The starting design was a 119-residue nanobody that lay across a largely helical face of its target, a eukaryotic protein with a ribosomal protein eL8/eL30/eS12/Gadd45 domain.

Target sequence: MTEEVNPKAYPLAEQALTSKIMTLIQQAVNYKQLRRGANEATKTLNRGLSEFIVMAADAEPIEIILHLPLLCEDKNVPYVFVRSKQALGRACGVSRPIVACSVTIDEGSQLKSQIVSIQQEIERLLV

Starting design: EVQLVESGGGLVQAGGSLRLFCAASGFSISDAYMAWLRQAPGKRREWVALITPSGITNYAKSVKDRFTISRDNAKNTVSLQMNSLKPEDTAIYFCAKGTFVNRRWEFSWGQGTQVTVSS

In silico complex, binder last:
């Protein structure tokens, strides 16, 4: 029996999109374009430095990150949930679970085409 | 029609207190995530506080332990008690609601109320 996903974790990335996101996050760590944690994600949104936000659907309680969808909508920043905080932590290059992270803006980034592709996929989910 | 109307803003001296109110109409706040955001002059709007339908609260680090969000379901209002005010708290304060409808988040914002903290 698989665990049910919290319905408030909307939008939820399906397997293919989750894999693209996790691969990009791993690369973003290497390019110093990743901020780990809900507090750091909030800071990037307040400063206008975020390309998109990734959250974990199994955050407990999920309410600790629900200000992020609000803030993303206020700033027109794409946001998406993935199923597992453990998997998100591994993608972020740490051994602890991560409930939220921010892929940050860097002009001239070699990741730009991948970031744009993922942003477009996320925006289709939010419609 | 969803409407959020903020009130209670004004001029206050540093160290003072002020209580903001958000009157909601067109929906029941008992089912909604309610929040306060603020926009200081020349700055981007930032999140301040959130309260869930079940009463769980969360605060931005800059206001934690000084500000308290609460709600009165009978009056359909949300309030923000602001204590130990600082000049950097000067901003337009916006009430916001979030509801989860048809597996989607829906958000609305009020027009805001001005808070000015003088030194």
């Amino acid at each position: 029996m698989t665990e049910e996903v919290n319905p408030k974790a909307y939008p939820l990335a399906e397997q293919a999109l989750t894999s693209k996101i996790m691969t990009l996050i791993q690369q973003a760590v290497n390019y110093k374009q990743l901020r780990r944690g809900a507090n750091e994600a909030t800071k990037t949104l307040n400063r206008g430095l975020s390309e998109f936000i990734v959250m974990a659907a199994d955050a407990e309680p999920i309410e600790i990150i629900l200000h992020l969808p609000l803030l993303c909508e206020d700033k027109n920043v794409p946001y998406v949930f993935v199923r597992s905080k453990q998997a998100l932590g591994r993608a972020c290059g740490v051994s602890r679970p991560i409930v939220a992270c921010s892929v940050t803006i860097d002009e001239g980034s070699q990741l730009k085409s991948q970031i744009v592709s993922i942003q477009q996929e996320i925006e289709r989910l939010l419609v | 029609e969803v409407q959020l109307v903020e009130s209670g803003g004004g001029l206050v001296q540093a160290g003072g207190s002020l209580r903001l109110f958000c009157a909601a109409s067109g929906f029941s706040i008992s089912d909604a995530y309610m929040a306060w955001l603020r926009q200081a002059p020349g700055k981007r709007r930032e999140w301040v506080a959130l309260i869930t339908p079940s009463g769980i609260t969360n605060y931005a680090k800059s206001v934690k332990d000084r500000f308290t969000i609460s709600r009165d379901n009978a009056k359909n209002t949300v309030s923000l008690q602001m204590n130990s005010l600082k000049p950097e708290d000067t901003a337009i304060y916006f009430c916001a609601k979030g509801t989860f409808v048809n597996r989607r988040w829906e958000f609305s914002w009020g027009q805001g109320t001005q808070v000015t903290v003088s030194s």

Residues are numbered sequentially along each chain, without an antibody numbering scheme. All structures and effects on binding were computed, and stand as plausible estimates rather than measurements.

The binder's CDR3 placed F100, R104, W105 and F107 between the target loop containing P7, K8 and Y10 and the helix bearing L66, P69, L70 and E73. Binder Y33 rested against target K8 and L66, while CDR2 met target E63, I64 and H67. Framework residues, including R44, R45, W47 and W109, extended the interface, with R45 forming a salt bridge to target D74. Each variant was made from, and compared with, the best design up to that point, termed the baseline.

In comparison to the starting design, the binder carrying R104F/F107K showed a large loss of predicted affinity. R104 had hydrogen-bonded to target Y10 and the backbone of L126 and V127, and F107 had lain against target P69, L70 and E73. The variant could not be placed reliably. Either losing the hydrogen bonds or bringing a charge onto a partly nonpolar patch could have been responsible.

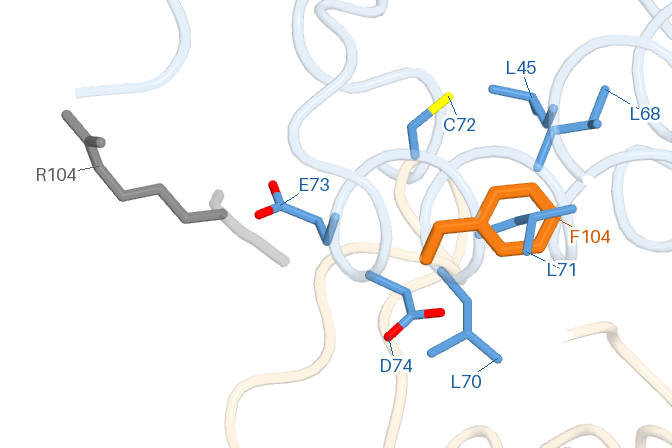
R104F laid onto the baseline pose, with the old side chain gray, the new one orange and target residues, including L70, E73 and D74, blue. Each close-up shows one of several predicted models, with close polar atoms joined by dashes; only those that persist from model to model count as bonds in the text.

When T52N/W105D was applied, association with the target was expected to weaken greatly. T52 had touched target E63, while W105 had hydrogen-bonded to the backbone of target K8 and covered K8, L66 and P69. No dependable complex emerged. A small, charged aspartate would poorly replace an indole ring, although T52N may also have contributed.

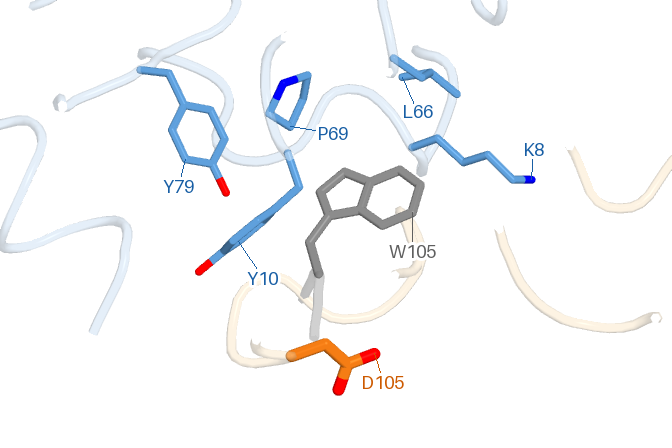
W105D laid onto the baseline pose, with target K8, L66 and P69.

Once I29V/F100V was introduced, the nanobody became a tighter binder in the prediction, and this variant became the baseline. Position 29, in CDR1, made no consistent target contact before or after. F100 had rested on target P7, K8 and Y10, whereas valine held no steady contact. Binder R103 replaced R104 against target Y10, and framework L37 reached target L70. Removing the ring may have let neighbouring residues settle more favorably.

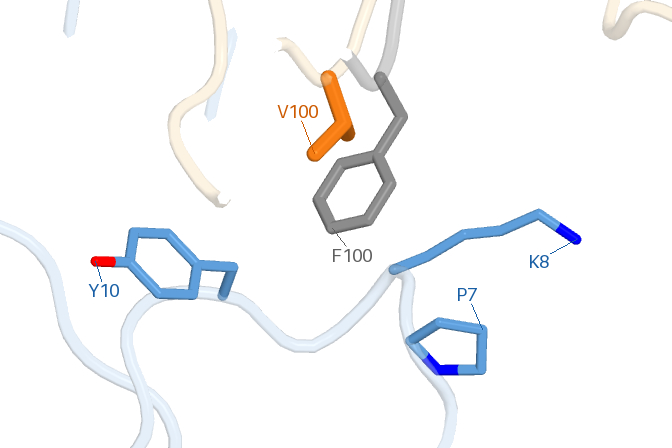
F100V beside target P7, K8 and Y10.

What Y33N/L50K did was sharply reduce modelled binding. Y33, in CDR1, had contacted target K8 and L66, and L50, in CDR2, had contacted target H67. The variant's orientation was uncertain, and the loss of aromatic surface could not be separated from the introduction of a charge.

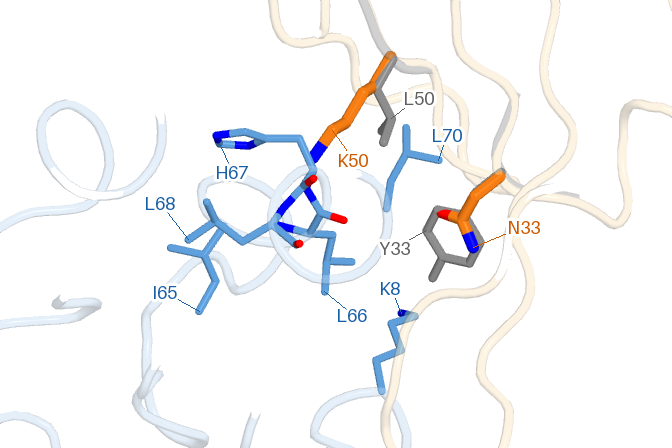
Y33N/L50K superimposed on the baseline pose, with target K8, L66 and H67.

W105V/F107I likely disfavored complex formation to a large degree. The two CDR3 rings had together spanned target K8, L66, P69, L70 and E73, and no reliable arrangement was found without them. Both replacements were hydrophobic, which suggested that size or shape mattered at one or both positions.

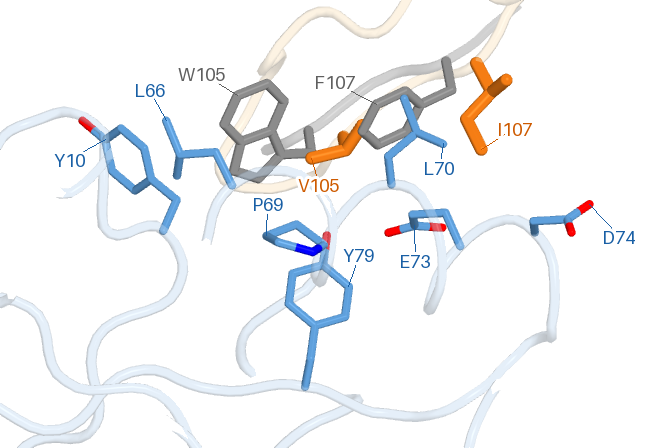
W105V/F107I with target L66, P69, L70 and E73.

Relative to the baseline, the binder carrying L50Q/T52S showed a gain in predicted affinity, and both CDR2 substitutions were carried forward. Q50 lay against target H67 as leucine had, and S52 against target E63 as threonine had. More polar side chains may have suited these polar partners, but the unchanged contacts did not explain the gain.

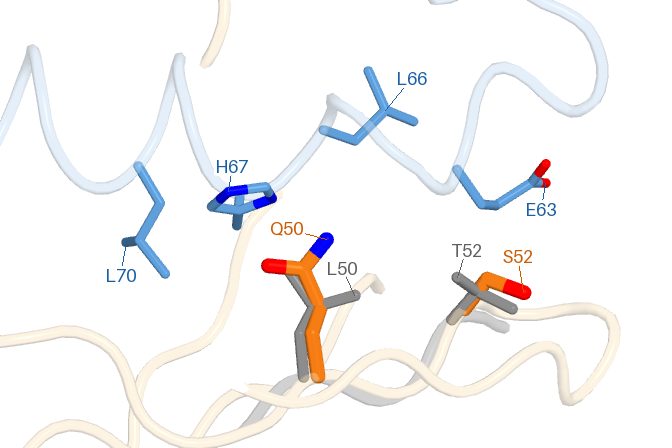
L50Q/T52S with target E63, L66, H67 and L70.

With Y33F/N58S applied, binding was expected to persist about unchanged, and the baseline was retained. F33 kept target L66 but lost K8, and S58, in CDR2, only grazed target E63 where asparagine had hydrogen-bonded to the I64 backbone. Meanwhile, binder Q50 gained a hydrogen bond to the target E63 backbone and binder I56 reached target P61, possibly offsetting those losses.

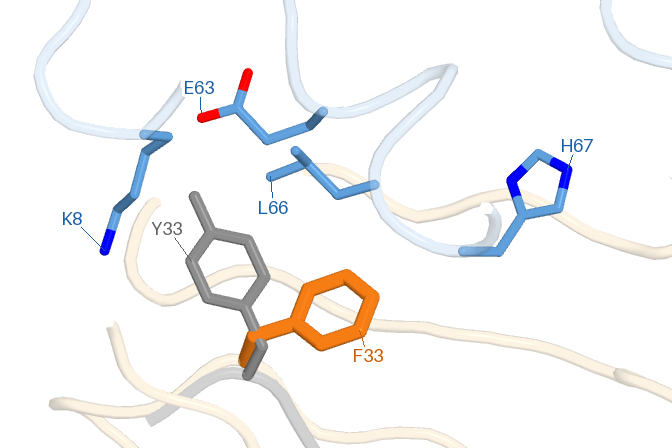
Y33F with target K8, E63, L66 and H67.

Once R104A/F107Y was introduced, the nanobody was predicted to be a much weaker binder. R104 had hydrogen-bonded to the backbone of target L126, and F107 had covered target P69, L70 and E73. The variant had no well-defined placement. Shortening the arginine or adding a hydroxyl beside nonpolar residues could each have been costly.

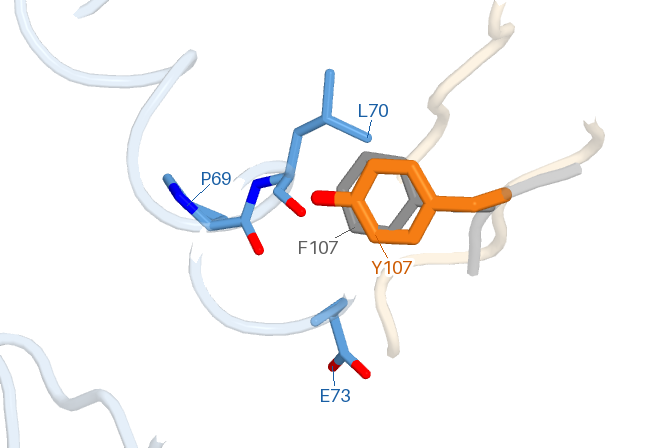
F107Y with target P69, L70 and E73.

The effect of V101S/R103G, both in CDR3, was to reduce computed binding. Position 101 had no lasting target contact in either form. R103 had lain against target Y10, which glycine scarcely reached. Binder R104 returned to Y10, but W105 no longer packed against target K8. The lost packing, or a more flexible loop, may have accounted for the decline.

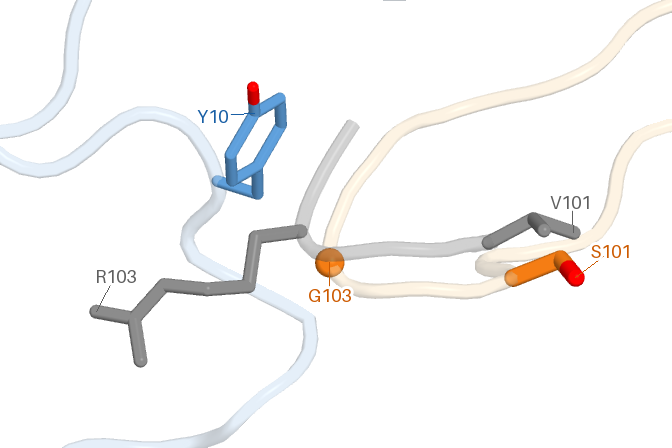
V101S/R103G near target Y10.

F107R likely disfavored complex formation strongly. The phenyl ring had sat on target P69, L70 and E73, and with arginine no trustworthy binding geometry was obtained. This single substitution isolated position 107. Despite the nearby acidic E73 and D74, this part of the target appeared to need nonpolar packing more than a complementary charge.

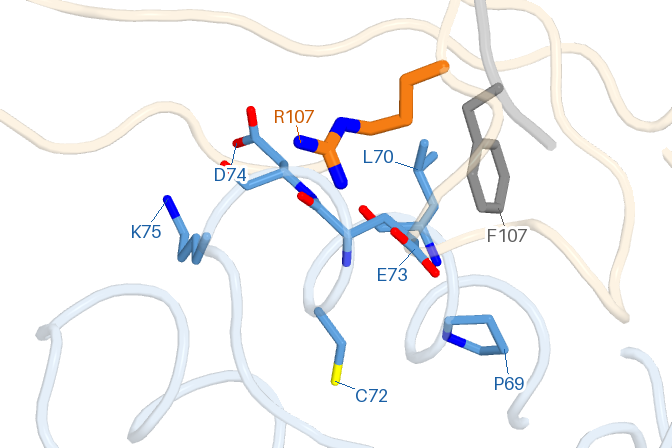
F107R laid onto the baseline pose, with target P69, L70, E73 and D74.

Compared with the baseline, the binder carrying R104M/F107R showed a large loss of expected affinity. The methionine side chain could not reproduce arginine's hydrogen bond to the target L126 backbone, and the ring over target P69 and L70 was again absent. The complex was poorly defined, an outcome for which F107R alone had sufficed.

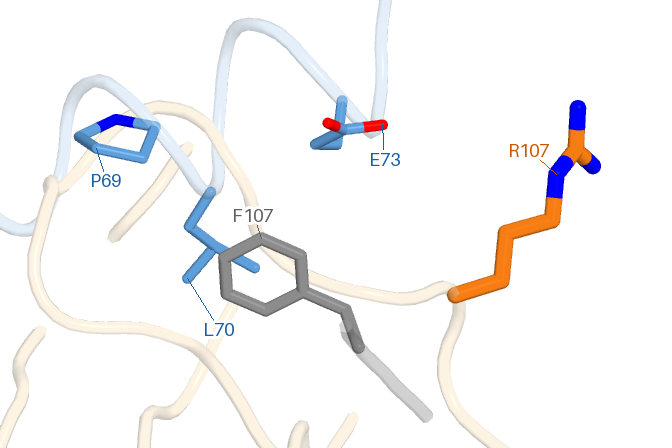
F107R superimposed on the baseline pose, with target P69, L70 and E73.

When A35M/W105M was applied, the interaction was predicted to weaken markedly. A35, in CDR1, had just brushed target L70, while W105 had hydrogen-bonded to the target K8 backbone and contacted K8, L66, P69 and Y79. The variant could not be positioned with confidence. Methionine may have been too large at the first site, too narrow and flexible at the second, or both.

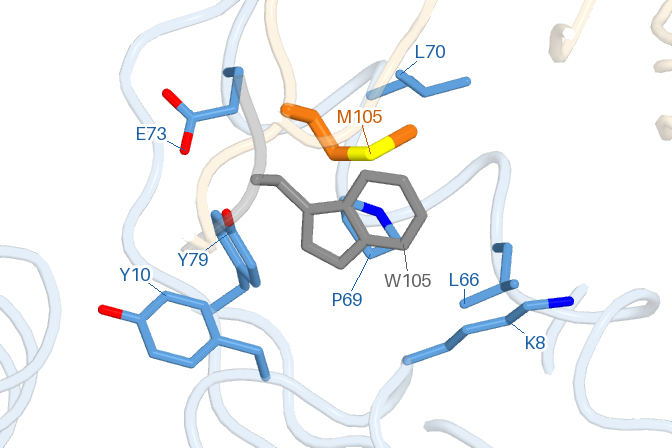
W105M with target K8, L66, P69 and Y79.

Once V100F was introduced, restoring the starting residue, the nanobody became a far weaker binder in the model. Valine, which in this baseline touched target K8, gave way to a ring contacting P7, K8 and Y10. Binder E46 and W47 gained contacts with target N46, but L37 lost target L70 and R103 lost target Y10. The ring therefore seemed to impose a less favorable seating, pointing to F100V as the useful part of I29V/F100V.

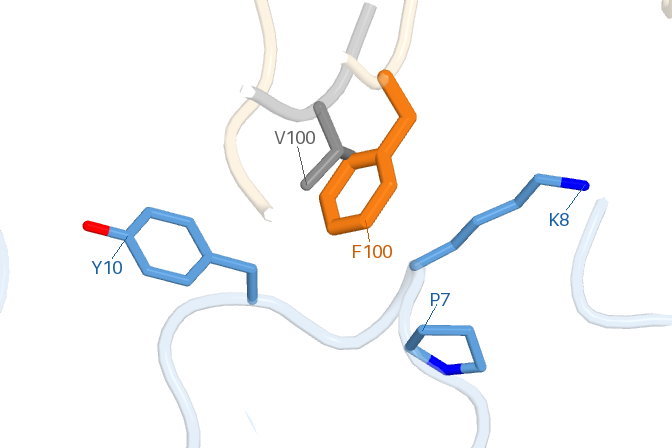
V100F beside target P7, K8 and Y10.

What S52Y did was reduce predicted binding. Tyrosine kept serine's contact with target E63 and added a hydrogen bond to its backbone, but binder I56 lost its own contact with E63. The larger side chain may have crowded its CDR2 neighbour, at a cost the new bond did not repay.

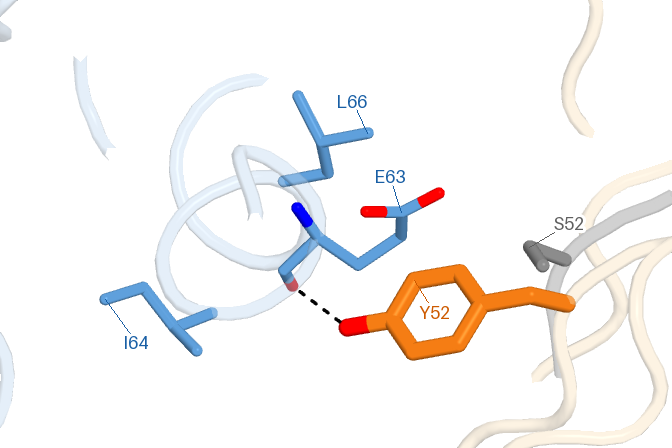
S52Y with target E63, I64 and L66.

Q50H likely favored complex formation, and it was adopted into the baseline. Histidine retained the contact with target H67 and added a hydrogen bond to the E63 backbone. Binder Y33 also gained a hydrogen bond to the target H67 backbone and packing against L70, while binder I56 reached target P61. A compact, polar ring plausibly combined packing and hydrogen bonding in a way that helped seat both CDR1 and CDR2.

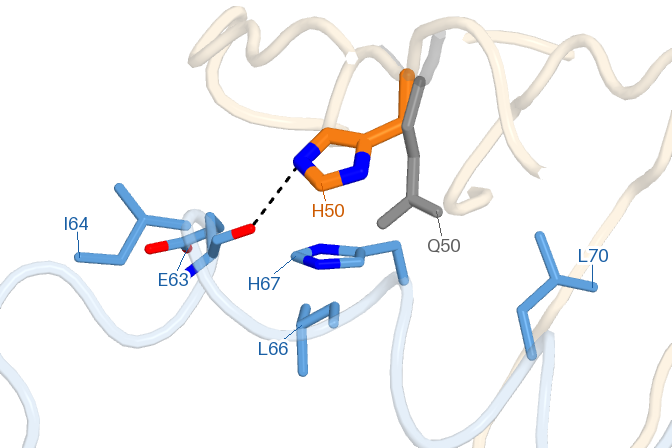
Q50H with target E63, L66, H67 and L70.

Against this baseline, the binder carrying A96L showed a large loss of computed affinity. Alanine, at the base of CDR3, had only skimmed target L70. Leucine packed against it, but framework W109 lost L70 and framework R44 lost target G48. The added bulk may have wedged the framework away from the target.

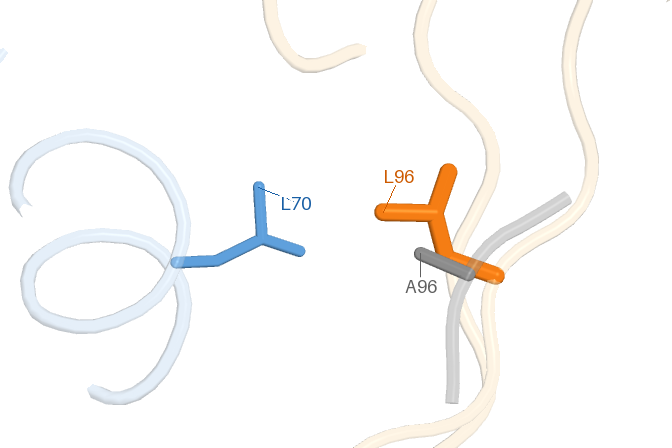
A96L beside target L70.

When R103Y/F107L was applied, binding was expected to weaken substantially. Y103 preserved the contact with target Y10, whereas L107 kept target L70 but exchanged P69 and E73 for D74. Binder Y33 traded target L70 and its H67 hydrogen bond for contacts with K8 and E63. In the framework, L37 also lost target L70, and E46 met target N46. This suggested a shifted fit around L70, although neither substitution was isolated.

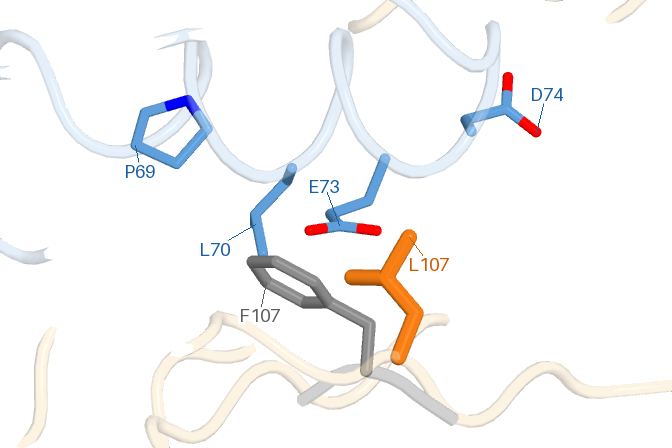
F107L with target P69, L70, E73 and D74.

Once S52Y/N58H was introduced, the nanobody was modelled as a much weaker binder. Y52 added a hydrogen bond to the target E63 backbone and a contact with L66. H58 lost asparagine's bond to the target I64 backbone and only lightly touched I64 and H67. Binder Y33 and H50 lost their hydrogen bonds to the target backbone, and I56 left target P61. The pair apparently disrupted the network that had accompanied Q50H.

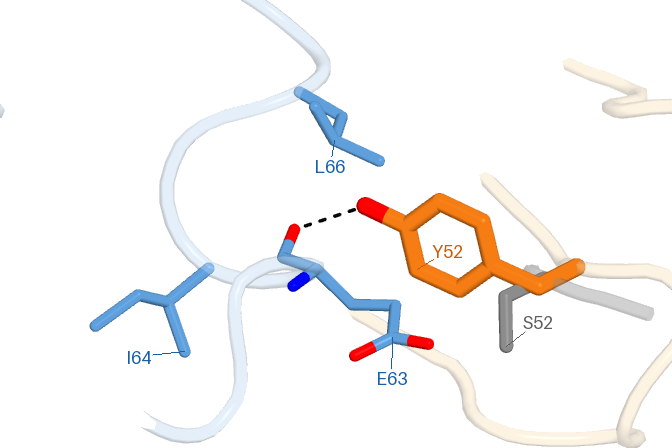
S52Y near target E63, I64 and L66.

The best design overall carried I29V/L50H/T52S/F100V relative to the start. It was predicted to bind far better than the starting design, with a confidently modelled interface.

Final design: EVQLVESGGGLVQAGGSLRLFCAASGFSVSDAYMAWLRQAPGKRREWVAHISPSGITNYAKSVKDRFTISRDNAKNTVSLQMNSLKPEDTAIYFCAKGTVVNRRWEFSWGQGTQVTVSS

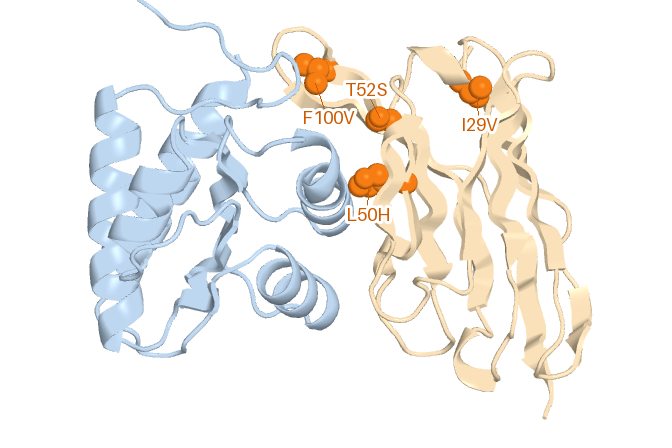
The whole final complex, with the target pale blue, the binder pale orange and the side chains that differ from the start as orange spheres.

Taken together, the predictions favored a binder that covered target L66, P69 and L70 with aromatic side chains at Y33, W105 and F107. The evidence was most direct for F107, since the other two were changed only in pairs, and phenylalanine was tolerated at 33 alongside N58S. Framework L37, W47 and W109 extended the nonpolar surface, R45 paired with target D74, and R103 and R104 met target Y10 and L126. Near target E63, I64 and H67, the preferred binder residues were compact and polar: histidine at 50, serine at 52 and asparagine at 58. The predictions argued against a positive charge at 107, against variants lacking W105, and against added bulk at 52, 96 or 100, where larger side chains gained contacts of their own while other binder residues lost theirs.